Q: What chemical problem does this site on glutathione S-transferase from Pseudomonadota pose?

A: It mixes greasy and aromatic side chains with polar loops and several lysines and arginines. A binder has to cover the nonpolar surface while accommodating those polar groups and positive charges. The structures here are computed, and every verdict on binding comes from calculation rather than experiment.

Q: Here is the target: MRLIYSTAACSISPHIVLEEIGLPFETQRVSTKEGGTRTADYLRLNPKGKVPVLILDDGRVITENPVILQFLARAHPDSGLLPEPLSEAFEALQVCEYFCNTVHSFGLTRLFNPRAFCVHEEHHAEIRAEGAHVVAKAFALVAPRLEGASFLFDRFSIADAVLFFFEYHARRLQLAMPPAVDLHLDRLLERPSIRAVLAREGLA

And the starting binder: QTVEELREEAAEIEAEQARLSKRLMEVEEELDEARANKDFKRAREANAEAIALLEELDYVHDQVMEAYYLLIVAETR

In silico complex, binder last:
């Protein structure tokens, strides 16, 4: 399998999950800001011009972060990356969708690109504040699962890999994080898979 | 890349986003005027440019996000 990723982007979640699986995989770094997702070759591979992209050994291409994460977990059930009870598996998938969709698009976009919401710069501080609120609400919603627990669903899962991306950037932005979420990030930063991925992406 | 280089790149990408956003507003006004005057050829041309600008803005949005992910990591190292 080969993962196409961008440094420090949401593609870090499937990068961590591939490392957790522990089977050989290849990586290809592509930069969106340098035009790498816009080339004719890239657009033949993923017409949406986005990362991540997972290329299977048979040449099949899987796109969309939550879809890639679910595929990896279900293709490698012995890795324990989805909870075994059906109801908890769906709860883990809901967390992945909520963060990768709602929180990324309405939270992180407001924080990093307020112009996408309003071209007038006098409103950007207010837009960024609303972005911080979206992220804070999301952390508050998951924090009860982490009180007295190491992970969202007892074992490290695709939901923890998704949450890591938001925790990693939120701490660097000095956003408020509930203590349980902040401690969860500390635990994940000690995890060998995450340390390996951060080093490979040049973030360590 | 240095923090300074990352800041300059982010500023350049933001300037391009601002230019495209301004042009889109102008094209939308051209479209409204063409429709009001029943100039269907001009309306089709303005609409085609608006679609192309929206595609460019979607791409530039991803460039802004990546530029700032990299910049915040470099600044807080």
């Amino acid at each position: 399998m080969r993962l196409i990723y961008s440094t420090a982007a949401c593609s870090i979640s499937p990068h961590i999950v591939l490392e957790e699986i522990g089977l050989p995989f290849e990586t290809q770094r592509v930069s969106t800001k340098e035009g790498g997702t816009r080339t004719a070759d890239y657009l033949r591979l993923n017409p949406k011009g986005k990362v991540p992209v997972l290329i299977l050994d048979d040449g099949r291409v899987i796109t969309e972060n939550p879809v890639i994460l679910q595929f990896l977990a279900r293709a490698h059930p012995d890795s324990g990356l989805l909870p075994e009870p059906l109801s908890e598996a769906f709860e883990a998938l809901q967390v992945c969708e909520y963060f990768c969709n709602t929180v990324h698009s309405f939270g992180l976009t407001r924080l990093f690109n307020p112009r996408a919401f309003c071209v007038h710069e006098e409103h950007h501080a207010e837009i960024r504040a609303e972005g911080a609120h979206v992220v804070a609400k999301a952390f508050a919603l998951v924090a009860p699962r982490l009180e007295g627990a190491s992970f969202l669903f007892d074992r490290f899962s695709i939901a923890d890999a998704v949450l890591f991306f938001f925790e990693y950037h939120a701490r660097r932005l000095q956003l408020a994080m509930p203590p349980a979420v902040d401690l969860h990030l500390d635990r994940l930063l000690e995890r060998p898979s995450i340390r390996a991925v951060l080093a490979r992406e040049g973030l360590a | 890349q240095t923090v300074e280089e990352l800041r300059e790149e982010a500023a350049e990408i933001e300037a391009e986003q601002a230019r495209l956003s301004k042009r889109l507003m102008e094209v939308e006004e051209e479209l409204d005027e063409a429709r009001a005057n029943k100039d269907f050829k001009r309306a089709r041309e303005a609409n085609a440019e608006a679609i192309a600008l929206l595609e460019e803005l979607d791409y530039v949005h991803d460039q802004v996000m990546e530029a700032y992910y990299l910049l915040i990591v470099a600044e807080t190292r």

How do they meet?

A: Mainly through the binder's second helix, which runs past the target's Lys50, Lys33, Phe112 and Arg172. Its first helix reaches the target's Lys33, Asn113 and Arg115. Each step mutates the binder and is compared with the running best.

Q: What comes of Tyr69→Met, in the second helix?

A: The modelled interaction gets stronger, making this the running best. Tyrosine touches the target's Ala8, Ala9, Phe112, Phe165 and His169 and hydrogen-bonds to His104. Methionine keeps only Phe112, Phe165 and His169, and the binder's Asp58 loses its salt bridge to Lys50. Lost contacts don't explain a gain, but a flexible, nonpolar chain may fit among these rings more comfortably.

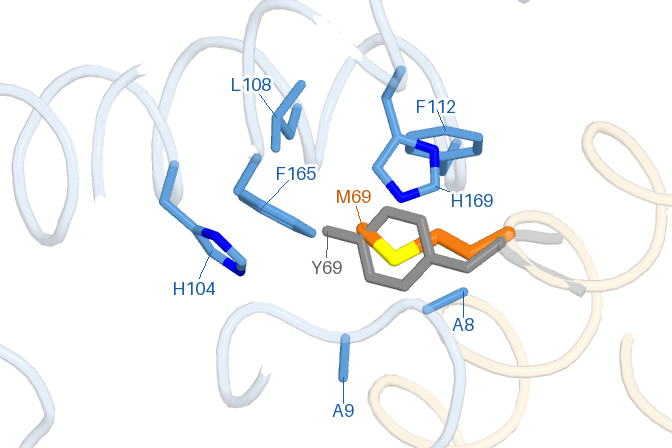
Tyr69→Met beside the target's His104, Phe112, Phe165 and His169, with the old side chain gray, the new one orange and target residues blue. These views use one predicted model apiece and draw its polar contacts as dashes; the text counts only contacts that most of the models share.

Q: And Leu70→Lys, next door?

A: It is strongly disfavored by the calculation and is dropped. Leucine rests against the target's Thr7 and Lys33, whereas the variant has no reliable docked position. Placing a positive charge beside Lys33 is a plausible cause.

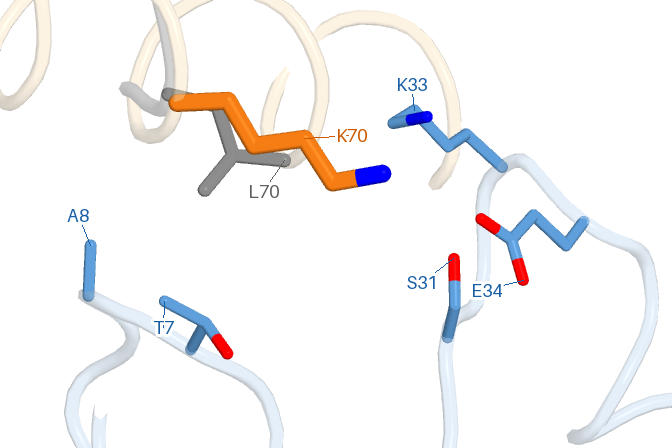
Leu70→Lys, overlaid on the earlier design's pose, near the target's Thr7, Ser31, Lys33 and Glu34.

Q: How does Glu9→Thr/Val64→Phe fare, with a mutation in each helix?

A: It scores below the running best and is set aside. Threonine hardly reaches the target's Lys33, with which glutamate forms a salt bridge. Phenylalanine meets Asn113 as valine does, while the binder's Ile72 loses touch with Phe112. Either the missing charge or the added bulk could be responsible.

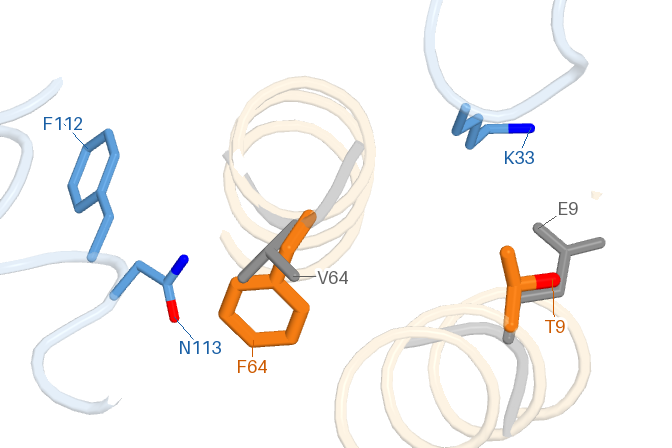
Glu9→Thr/Val64→Phe with the target's Lys33, Phe112 and Asn113.

Q: What about His61→Phe, in the second helix?

A: It is predicted to be harmless but no help, so histidine stays. In this comparison histidine touches the target's Ala116, and phenylalanine adds Thr109 and Asn113. The binder's Gln17 and Ala18 lose contact with Arg115, however, which may cancel any benefit.

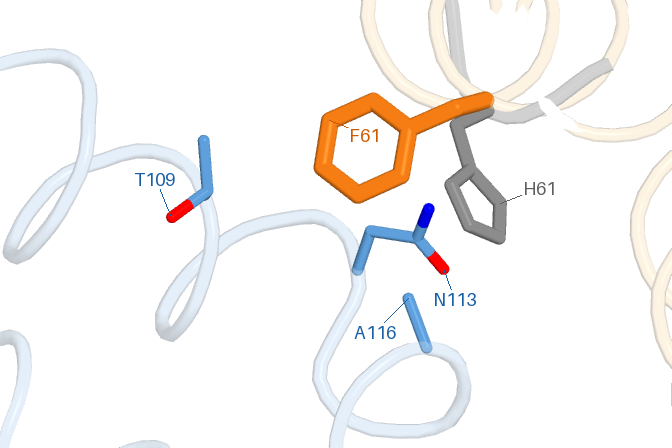
His61→Phe with the target's Thr109, Asn113 and Ala116.

Q: What does Glu14→Leu/Ser21→Leu do in the first helix?

A: The modelled interaction gets weaker, and neither is kept. Leu21 lies against the target's Arg115 and Val119, where serine only grazes Val119. But Leu14 gives up glutamate's salt bridge to Arg115. The new packing may not repay that loss, though the two effects aren't separated.

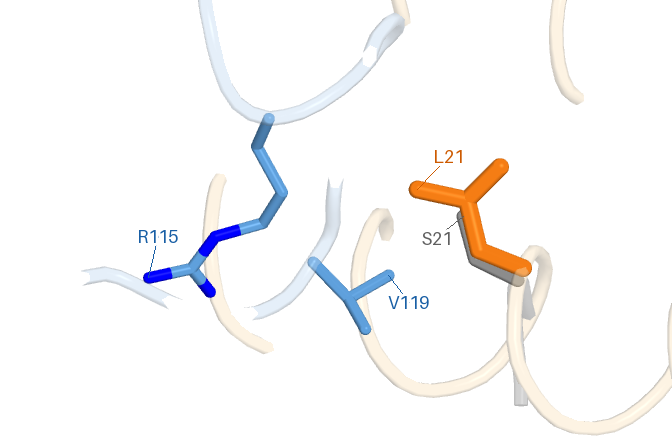
Ser21→Leu with the target's Arg115 and Val119.

Q: And Ser21→Gly/Tyr59→Phe?

A: The calculation rates it about level, so the running best stands. Glycine loses serine's faint contact with the target's Val119, and phenylalanine leans on Arg38 just as tyrosine does. That suggests the hydroxyl at binder position 59 is dispensable.

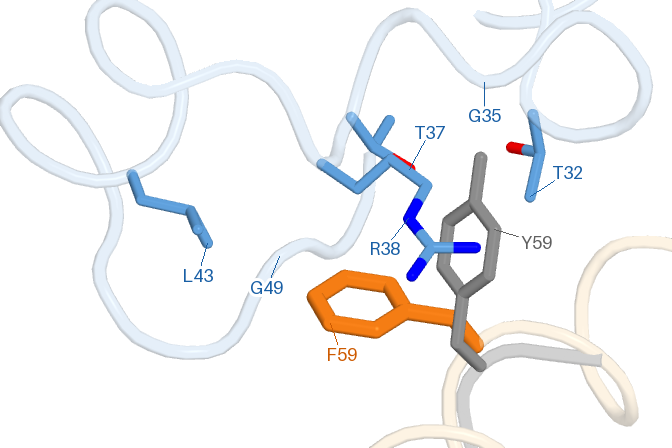
Tyr59→Phe among the target's Thr32, Thr37, Arg38 and Leu43.

Q: What happens with Val64→Asn/Met69→Lys?

A: This variant is much less likely to bind, by the model, and is discarded. Asn64 adds a hydrogen bond to the target's Asn113. Lys69 keeps Phe112 and His169 but loses Phe165, and the binder's Met65 and Ile72 lose contact with Leu108 and Phe112, respectively. Burying a charge among aromatic rings is probably costly, although Asn64 may share the blame.

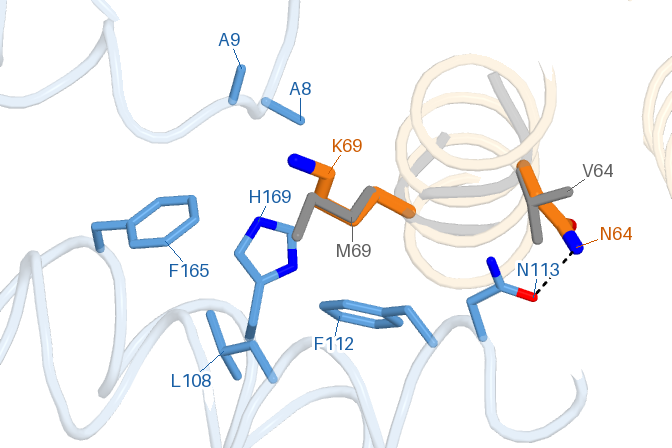
Val64→Asn/Met69→Lys with the target's Leu108, Phe112, Asn113, Phe165 and His169.

Q: What about Val73→Ile, near the end of the second helix?

A: The modelled interaction hardly changes, and valine stays. Isoleucine retains the target's Arg172 and Leu203 and also reaches Tyr168 and His169, while the binder's Thr76 stops packing against Arg172. There seems to be room for an extra carbon, but no reward.

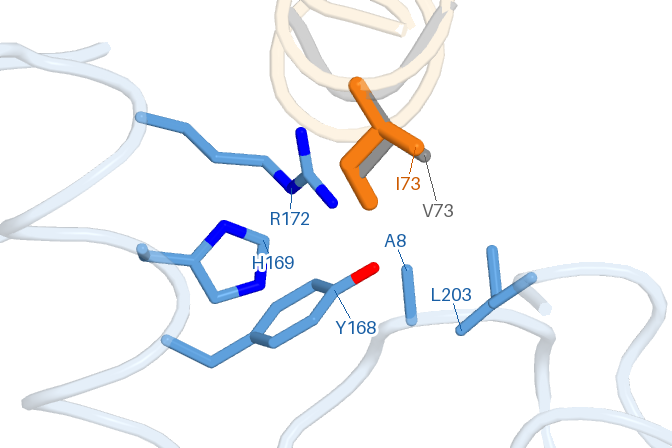
Val73→Ile with the target's Tyr168, His169, Arg172 and Leu203.

Q: How does Tyr68→Glu/Ile72→Leu turn out?

A: It is favored by the calculation, and both mutations join Met69 in the running best. Glutamate lies against the target's Phe112, which tyrosine only brushes in this comparison. Leucine keeps isoleucine's partners, Phe112, Arg172 and Leu173, and the binder's Tyr59 gains contact with Thr32. A closer fit around Phe112 or leucine's greater liking for helices could contribute, but neither mutation can be credited alone.

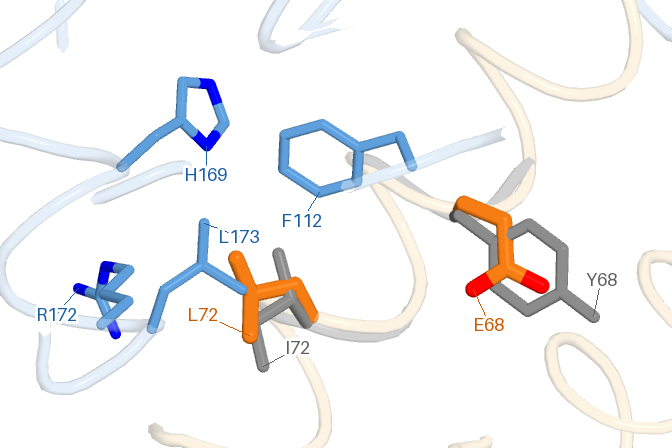
Tyr68→Glu/Ile72→Leu with the target's Phe112, His169, Arg172 and Leu173.

Q: And Ala10→Val/Leu70→Glu?

A: The pair is predicted to be harmless, without a gain, and isn't carried forward. Binder position 10 has no lasting target contact either way. Glu70 keeps leucine's contact with the target's Thr7 and forms salt bridges with Arg29 and Lys33. Set beside the lysine result, this suggests the spot accepts a neutral or negative side chain but resists a positive one.

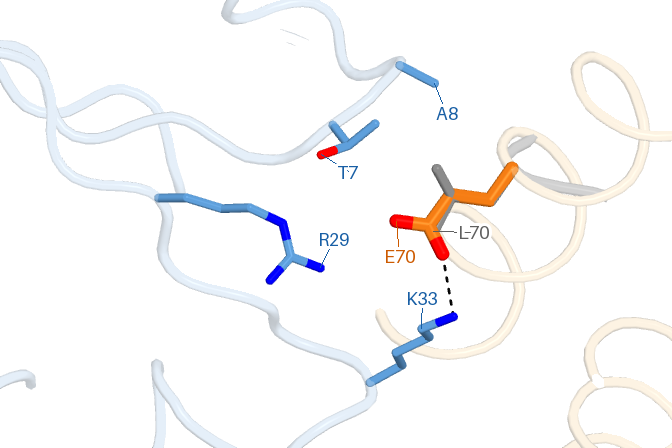
Leu70→Glu with the target's Thr7, Arg29 and Lys33.

Q: What comes of Gln17→Asn/Lys22→Tyr, in the first helix?

A: It scores above the running best and takes its place. The shorter asparagine keeps the hydrogen bond to the target's Asn113 but no longer lies against Arg115. Tyrosine reaches Val119, where lysine has no stable contact. The binder's Glu14 now pairs with Arg115, and Ser21 meets Arg115 and Val119, though Tyr59 and Gln63 lose contact with Thr32. The pair may seat the first helix better.

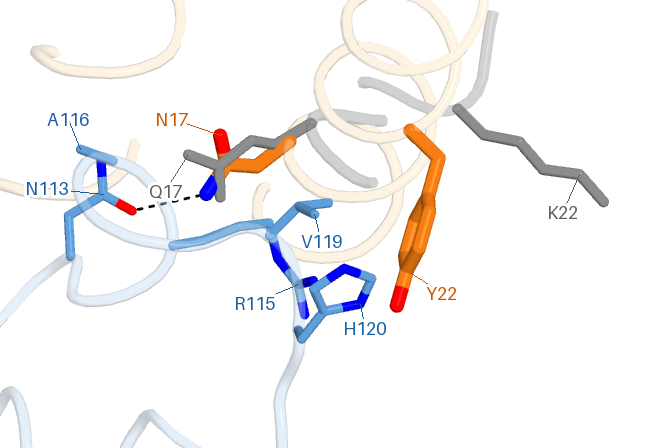
Gln17→Asn/Lys22→Tyr with the target's Asn113, Arg115, Val119 and His120.

Q: What does Glu68→Arg do?

A: The modelled interaction stays about as strong, so glutamate remains. Arginine also rests on the target's Phe112 and adds a hydrogen bond to its backbone. Since reversing the charge matters so little, the carbon portion of the side chain may be what counts.

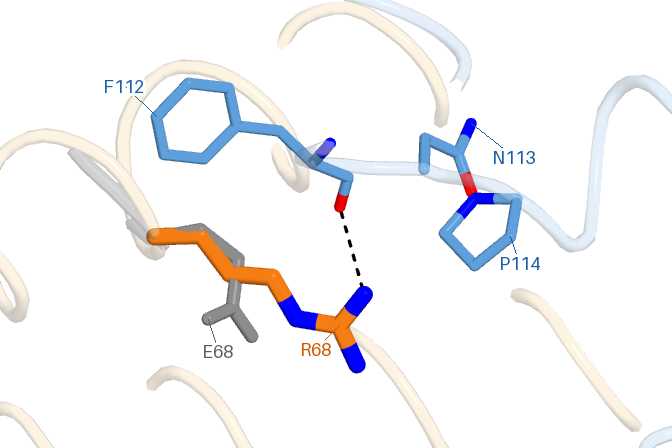
Glu68→Arg with the target's Phe112, Asn113 and Pro114.

Q: And Asn17→Pro/Glu68→Lys?

A: This pair is predicted to be very harmful and is dropped. Lys68 still touches the target's Phe112. Pro17 loses the hydrogen bond to Asn113, and the binder's Glu14, Ala18 and Ser21 all lose Arg115. Proline disrupts helices, and arginine is tolerated at 68, so proline is the likelier cause.

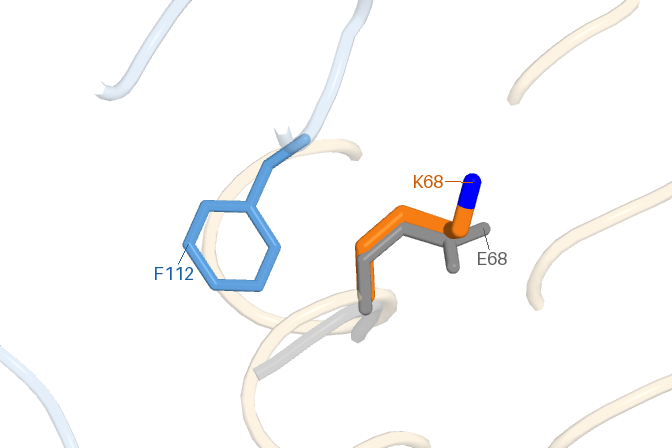
Glu68→Lys beside the target's Phe112.

Q: How about Val64→Met/Glu66→Phe?

A: It scores far below the running best and is not kept. The model finds no dependable placement for this binder. In the running best, Val64 touches the target's Asn113, while Glu66 hydrogen-bonds to Ser31, Thr32 and the backbone of Thr32 and Lys33. A phenyl ring cannot make those bonds, which may explain the drop, though Met64 could contribute.

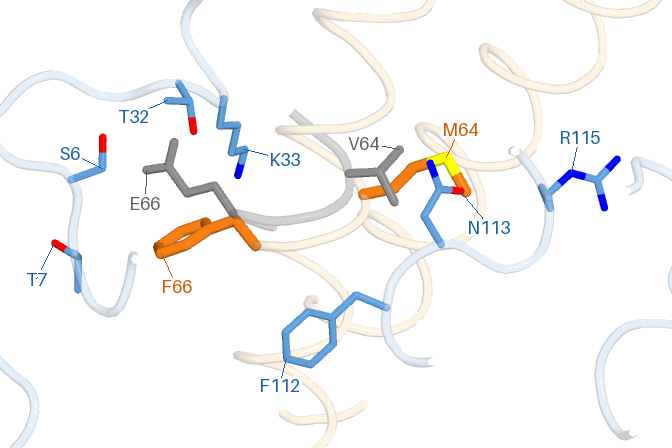
Val64→Met/Glu66→Phe with the target's Thr32, Lys33, Phe112 and Asn113.

Q: What happens with Met25→Trp/Leu72→Lys?

A: The binder becomes less likely to bind, by the model, so both are set aside. Tryptophan adds the target's Val119 to methionine's contact with His120. Lysine keeps Arg172 and Leu173 but loses Phe112, and the binder's Val73 and Thr76 lose, respectively, contact with Leu203 and a hydrogen bond to Arg172. A positive charge beside Arg172 is a plausible liability, but tryptophan's share is unknown.

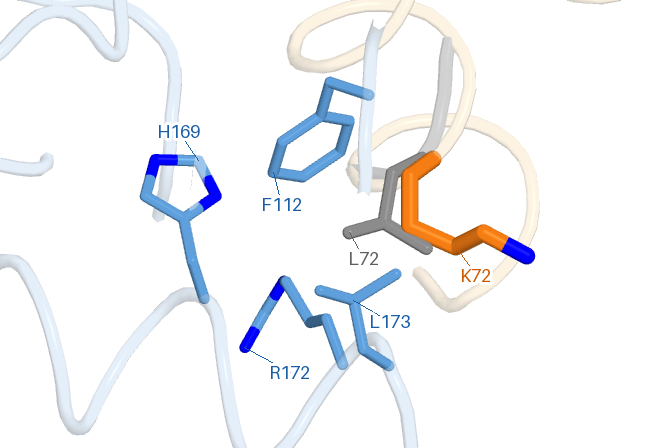
Leu72→Lys with the target's Phe112, His169, Arg172 and Leu173.

Q: And Gln63→Met, in the second helix?

A: The calculation is essentially indifferent, and glutamine stays. Methionine still lies against the target's Lys33 but lacks the hydrogen bond to its backbone, so that bond appears to add little.

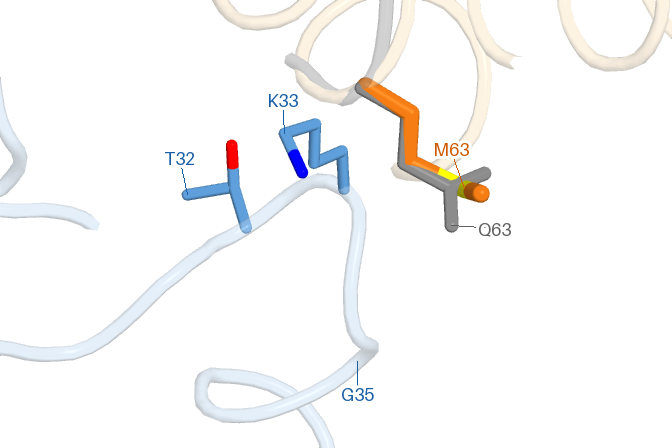
Gln63→Met with the target's Thr32, Lys33 and Gly35.

Q: Which design comes out best overall?

A: The one carrying Gln17→Asn/Lys22→Tyr/Tyr68→Glu/Tyr69→Met/Ile72→Leu. It scores far above the start, and its predicted interface is confident.

Its sequence is: QTVEELREEAAEIEAENARLSYRLMEVEEELDEARANKDFKRAREANAEAIALLEELDYVHDQVMEAEMLLLVAETR

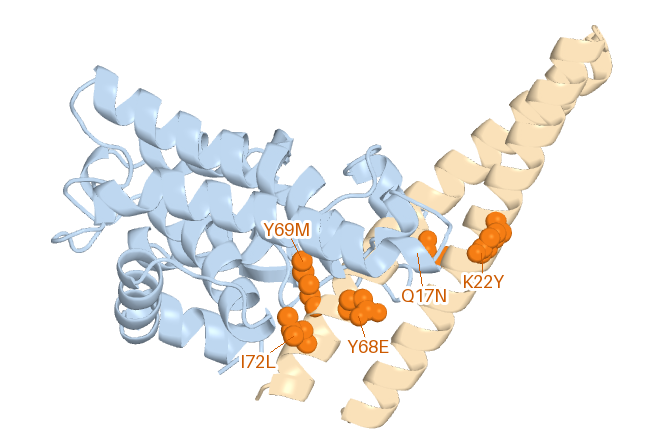
The whole final complex, with the target pale blue, the binder pale orange and side chains that differ from the start as orange spheres.

Q: What does this target want from a binder?

A: The predictions favor a nonpolar patch on the second helix, with the binder's Met65, Met69 and Leu72 around the target's Phe112 and valine or isoleucine at 73 against Leu203. Methionine over tyrosine at 69 is the only gain traced to a single mutation.

Around that patch, the favored design uses acids to meet the target's positive charges: Glu9 with Lys33, Glu14 with Arg115, Glu56 with Arg38, and Asp58 and Asp62 with Lys50. Its Glu66 hydrogen-bonds to the target's Ser31–Lys33 loop. On the first helix, the predictions favor Asn17 and Tyr22 together, facing the target's Asn113 and Val119. Binder positions 59, 61, 63 and 68 tolerate the substitutions seen in the level steps.

The clearest thing to avoid is lysine at 70. On evidence from paired mutations, the predictions also argue against lysine at 69 or 72, proline at 17, phenylalanine at 66, removing the acid at 9 or 14, and replacing Val64. Extra contacts alone do not ensure stronger predicted binding.